Nanobody mutations against the hydrogenase nickel incorporation protein HypA/HybF

Target, HypA/HybF from Bacillota: MHDTHLIEKIYQSIVTLCKQNSIVKINEINIEVDEGSHIDGPHLLSHLKDRDSEMFGDWTVINVERKPYAKLTAVIKSIDGDGCE

Starting nanobody: EVQLLESGGGEVQPGGSLRLSCAASGFTFSDYVMSWYRQAPGKQREWVSTITSGGNIFYAESVKGRFTISRDNAKNTLYLQMSSLRAEDTAVYYCAARDADVPVLIPPLSAFMDYWGQGTLVTVKP

The site combines a helical face of the target, from H5 to Q20, with a loop and strand running from P68 to I76. Numbering is sequential along each chain, and all mutations are in the binder. The structures and outcomes are model predictions, so experiments might show something different.

1. N56D changes CDR2 of the starting reference, which has no reliable pose from which to read contacts. As far as predicted binding goes, N56D is about neutral. The candidate cannot be placed with confidence either, and the reference stays.

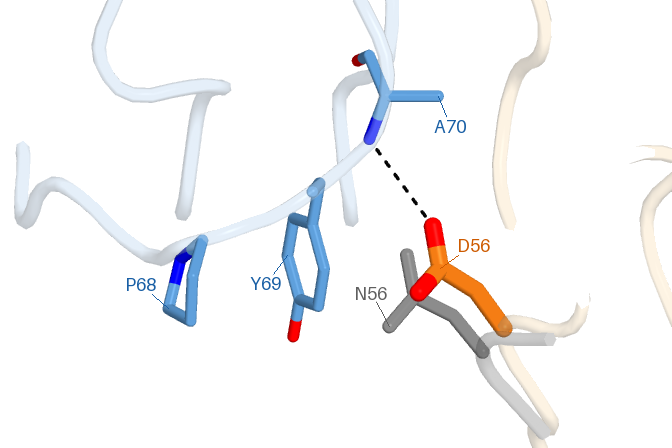
N56D near target P68, Y69 and A70, with the old side chain gray, the new one orange and target residues blue. Here and below, any dashes link polar atoms that lie close in one sampled model; the text goes by what most predictions agree on, which may be fewer bonds.

2. V104I and L109P change CDR3, again with no known contacts beforehand. The predicted call: far better. A pose emerges in which I104 hydrogen-bonds, backbone to backbone, with target L72 and A74 and rests against T73, while P109 meets target S13. Isoleucine may help CDR3 pair with the target strand, though neither mutation is isolated. This becomes the reference.

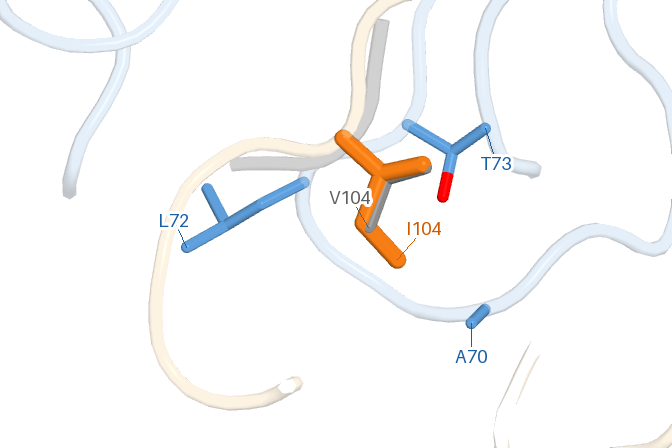
V104I beside target A70, L72 and T73.

3. I104V, L105I and I106P alter a stretch where I104 and I106 pair with the target strand and L105 touches target K9, I10 and S13. What they do, basically, is sharply reduce predicted binding. No dependable pose remains. Proline lacks the backbone NH used in strand pairing, making it one suspect.

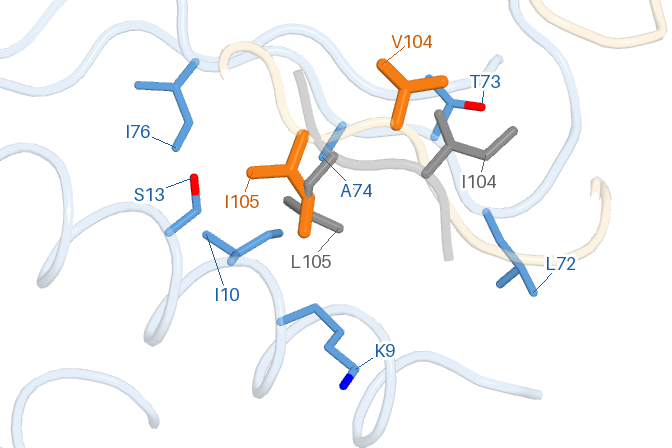
L105I and I104V overlaid on the reference pose, with target K9, I10, S13 and T73.

4. R98L, I106V and P107V replace an arginine near target K9, an isoleucine against V75 and a proline against L17. For modelled binding, the set is strongly detrimental. The pose becomes uncertain. Any relief of charge repulsion at K9 may be outweighed by poorer hydrophobic packing.

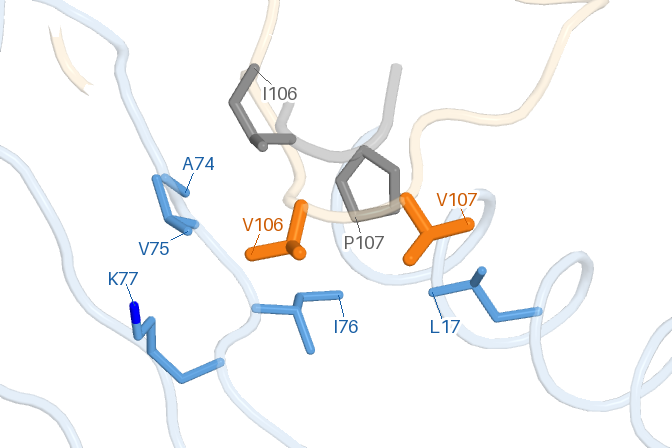
I106V and P107V with target L17, V75 and I76.

5. F58W and P109N change the CDR2 ring lying on target Y69 and V75 and the proline on S13. The computed verdict: worse. W58 keeps its partners and adds T73, but N109 has no lasting contact. Binder P103 trades target L6 and K9 for L72, and F112 leaves K9, suggesting a looser hold on the helix.

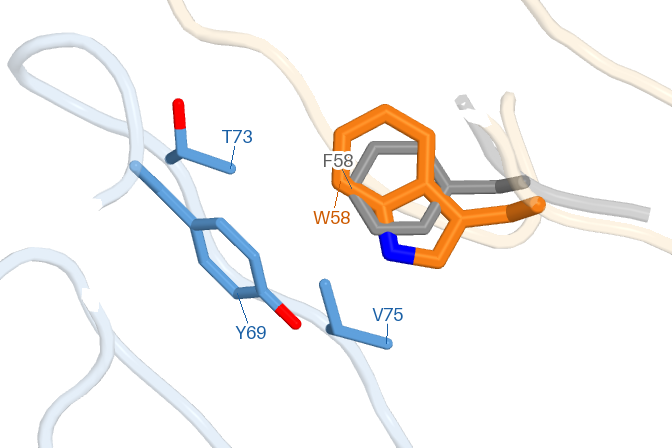
F58W against target Y69, T73 and V75.

6. N56D, L105I and I106P come together. N56 touches target Y69 and hydrogen-bonds to the A70 backbone, L105 faces the helix, and I106 pairs with A74 and I76. Their effect is to reduce expected binding. In a different pose, D56 keeps its contacts, I105 moves to target L17 and I76, and P106 retains only V75. Lost strand pairing is a likely cause.

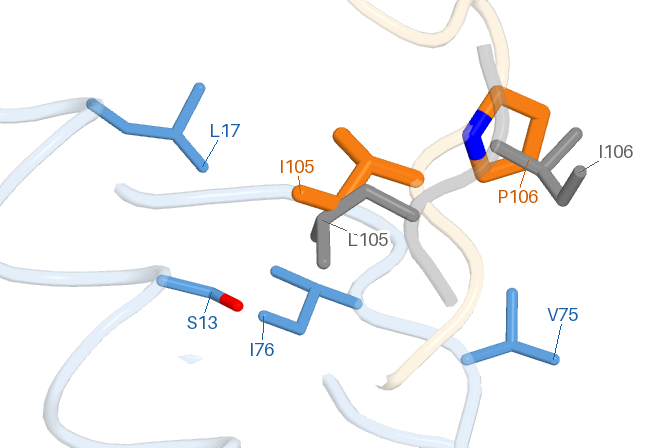
L105I and I106P near target L17, V75 and I76, with the old binder overlaid on the new pose.

7. N56T, D101R and I104L replace the contact with target Y69 and A70, an aspartate with no steady partner, and the residue on T73. In predicted binding, they are roughly neutral, so the reference stays. T56 disengages, R101 grazes target L72, P103 gains L72, and L104 preserves isoleucine's contacts. Leucine seems acceptable at 104, although opposing effects could cancel.

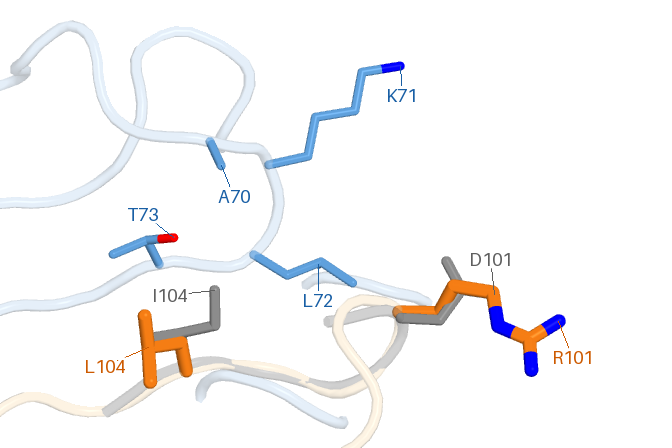
I104L and D101R beside target A70, K71, L72 and T73.

8. L105Q puts an amide where leucine lies against target K9, I10 and S13. The predicted call: far worse. The binder has no convincing placement, probably because burying a polar group here costs hydration without enough in return.

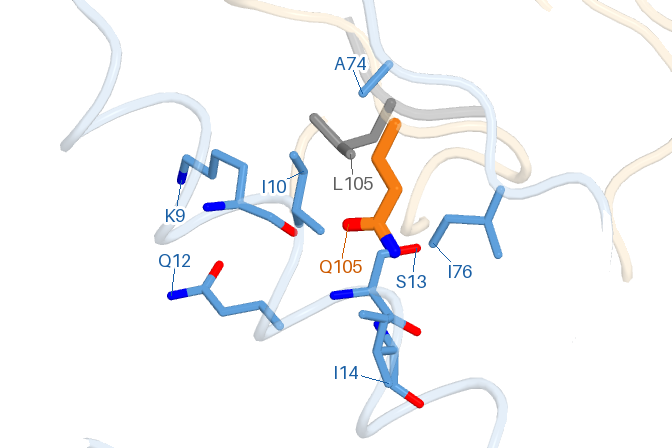
L105Q overlaid on the reference pose, among target K9, I10, S13 and I76.

9. I104V, I106V and F112L shrink the side chains on target T73, on V75, and on K9 and Q12, respectively. What this does is greatly weaken modelled binding. The pose is unresolved. Valine suits strands, so lost packing surface is a likelier explanation than backbone preference.

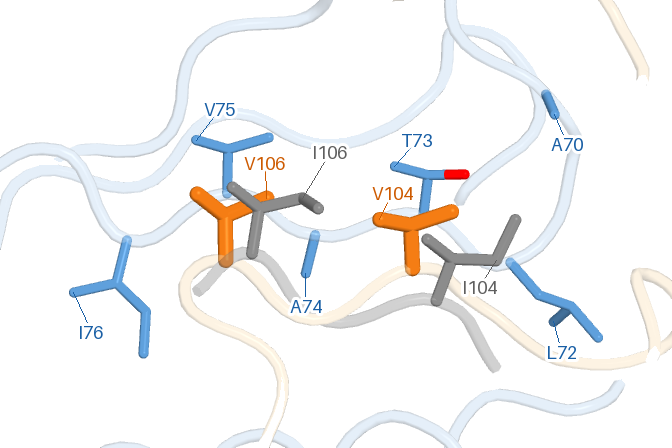
I104V and I106V overlaid on the reference pose, along target L72 to I76.

10. N56V and F112W change the residues meeting target Y69 and A70 in the loop and K9 and Q12 in the helix. As far as computed binding goes, the pair is very detrimental. No trustworthy pose results. Valine cannot hydrogen-bond through its side chain and tryptophan may crowd the helix, but their shares are unknown.

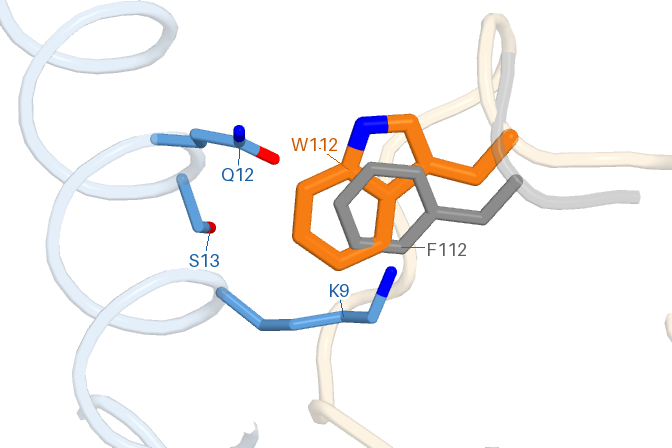
F112W beside target K9, Q12 and S13.

11. P103L replaces the proline nestled against target H5, L6 and K9. The modelled verdict: much worse. L103 keeps L6 and K9 but loses H5, and neighboring I104 comes off target T73. Proline's ring plausibly both fits the helix and shapes CDR3 for the strand.

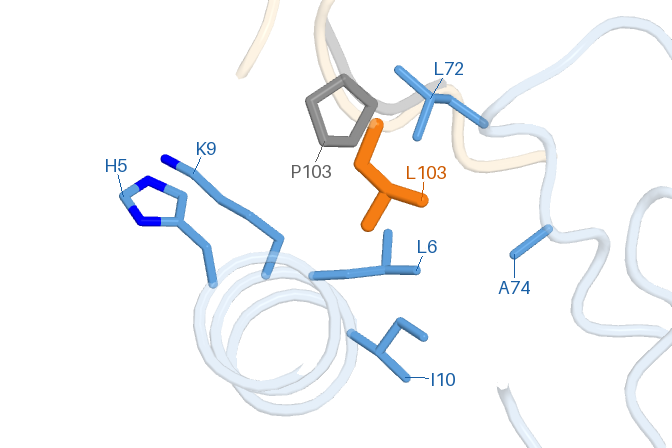
P103L among target H5, L6, K9 and L72.

12. R98S, P103V and I104V alter the charge near target K9, the proline on the helix and the isoleucine on T73. Basically, they cut predicted binding steeply. There is no reliable pose to inspect, but the result fits a need for proline at 103.

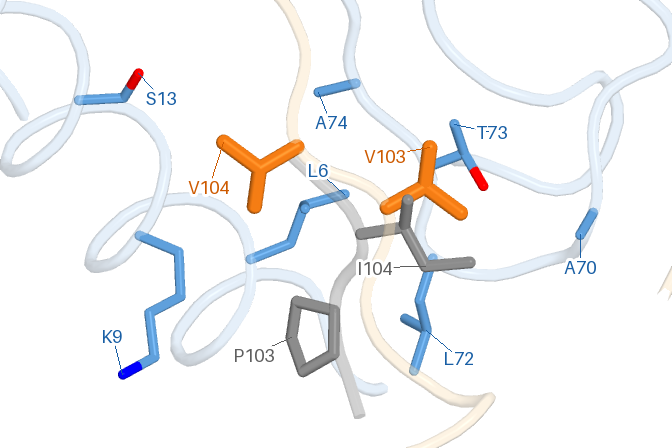
P103V and I104V overlaid on the reference pose, with target L6, K9, L72 and T73.

13. P107Y replaces the proline resting on target L17. For expected binding, it is highly detrimental. The binder can no longer be placed confidently. Tyrosine may be too bulky, or the loop may need proline's constrained backbone.

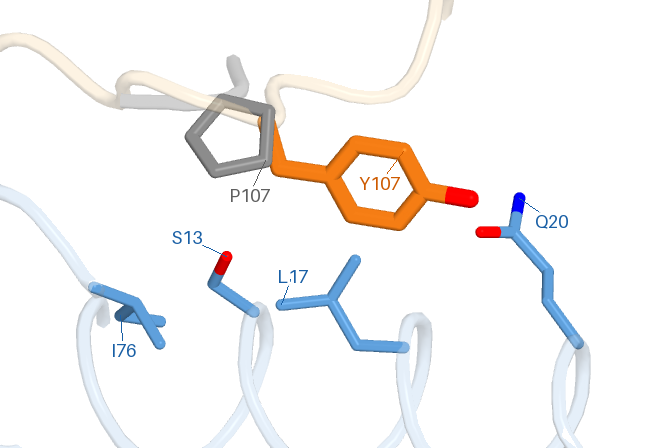
P107Y overlaid on the reference pose, near target S13, L17, Q20 and I76.

14. L105I alone changes the branching of the side chain on target K9, I10 and S13. The predicted call: better. I105 touches the same residues, so contacts do not explain the gain, though beta branching may favor the extended backbone here. This becomes the reference, and the losses in candidates 3 and 6 now point to the accompanying mutations.

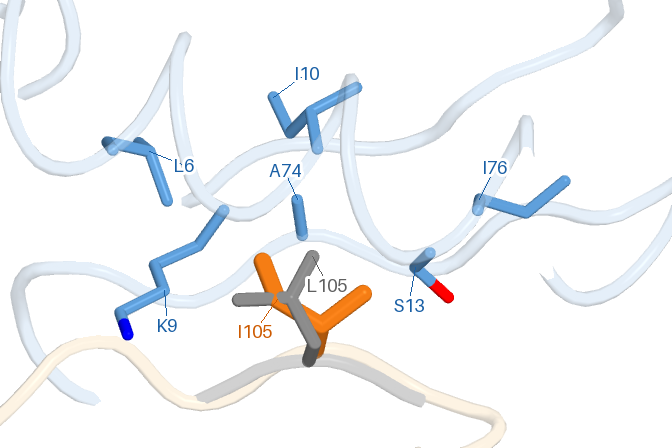
L105I among target K9, I10, S13 and I76.

15. N56S, I104V and P109A trim the residues on target Y69, T73 and S13. What they do is lower computed binding substantially. S56 only brushes the target loop and A109 has no steady partner, while V104 keeps its strand contacts. Thinner packing at several places may add up.

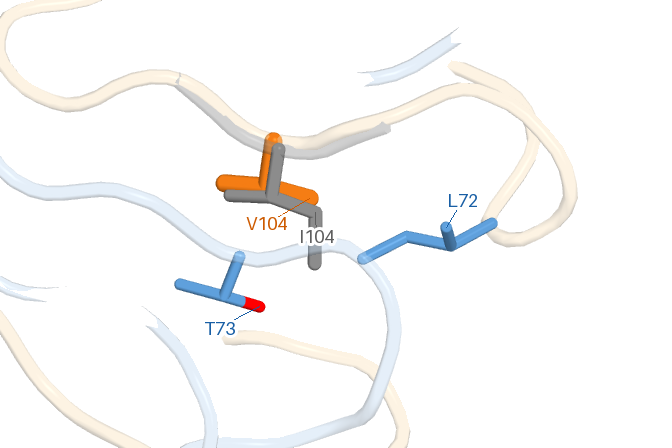
I104V beside target L72 and T73.

16. D101T and F112L replace an aspartate grazing target L72 and the ring on K9 and Q12. As far as predicted binding goes, they are strongly detrimental. The pose shifts: T101 hydrogen-bonds to K9, L112 moves to T16, and P103 leaves H5 and L6 for I10. I104 gains contacts with V75 and I76, but these apparently cannot compensate for the displacement.

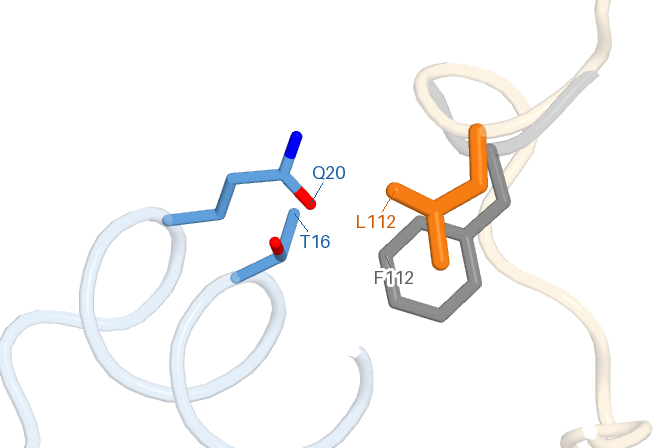
F112L near target T16 and Q20, with the old binder overlaid on the new pose.

17. P103R and I105S replace residues that together cover target H5, L6, K9, I10 and S13. The computed call: far worse. No credible pose is left. Arginine may repel K9, while serine probably gives up hydrophobic packing on I10.

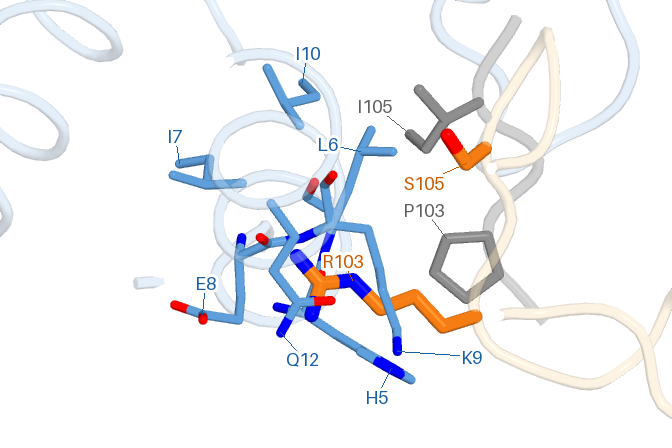
P103R and I105S overlaid on the reference pose, with target H5, L6, K9 and I10.

18. N56V and P109S change the residues on target Y69 and A70 and on S13. Their effect is a large drop in predicted binding. V56 disengages, S109 just grazes T16, and the P107 backbone loses its hydrogen bond to S13, although I105 gains I76. Loosening the loop and helix contacts together may be the cost.

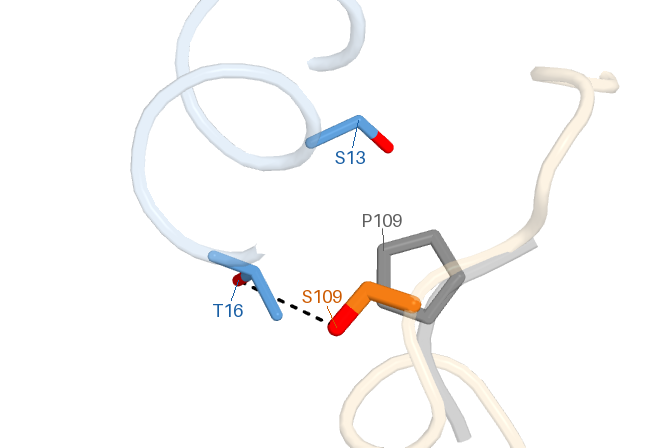
P109S beside target S13 and T16.

19. N56D, R98Q and P109L change the contact with target Y69 and A70, the positive charge near K9 and the proline on S13. For modelled binding, the set is beneficial, and it becomes the reference. D56 keeps its contacts, Q98 skims K9, and L109 spans S13 and T16. P103 gains L72 and a backbone hydrogen bond to K9, I105 trades S13 for I76, and P107 loses its bond to S13. Less repulsion and broader packing are plausible reasons, but no mutation is isolated.

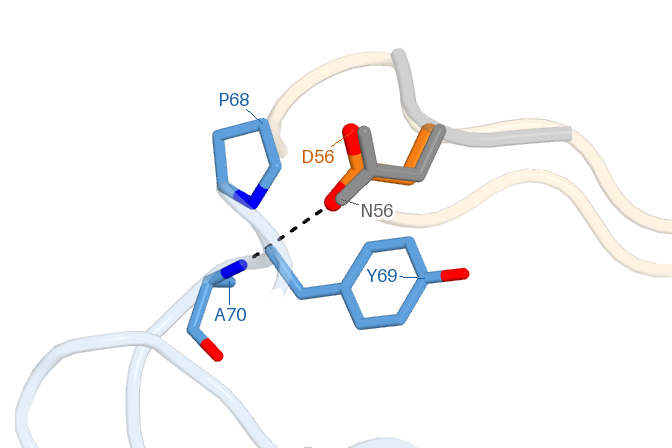
N56D beside target P68, Y69 and A70.

Candidate 19 is the best overall, with a confident modelled interface and far better predicted binding than the start. It carries N56D, R98Q, V104I and L105I, with 109 back to its original leucine: EVQLLESGGGEVQPGGSLRLSCAASGFTFSDYVMSWYRQAPGKQREWVSTITSGGDIFYAESVKGRFTISRDNAKNTLYLQMSSLRAEDTAVYYCAAQDADVPIIIPPLSAFMDYWGQGTLVTVKP

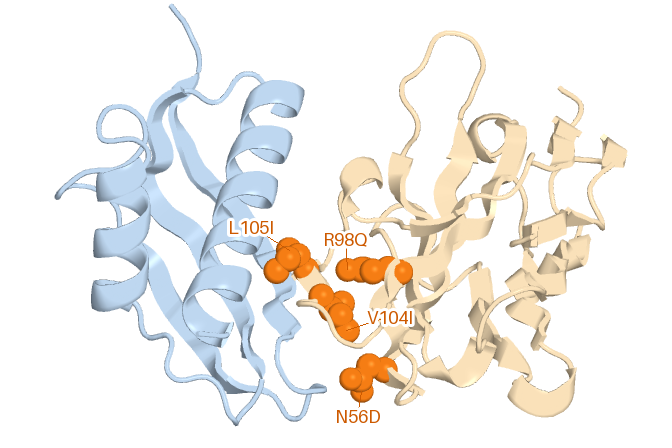
The final complex, target pale blue and binder pale orange, with side chains that differ from the start as orange spheres.

The predictions favor a CDR3 that pairs with the target backbone from L72 to I76 while laying nonpolar side chains against the helix. At the center, that means isoleucine or perhaps leucine at binder position 104, isoleucine at 105 and 106, and flanking prolines at 103 and 107. Around them, the favored designs have leucine or proline at 109, F112 on target K9 and Q12, F58 on Y69 and V75, and aspartate or asparagine at 56 to reach the A70 backbone. A neutral residue at 98 may help beside target K9.

Single mutations argue against glutamine at 105, leucine at 103 and tyrosine at 107. Less directly, the combinations argue against valine at 104, valine or proline at 106, small or polar residues at 109, and resizing F112.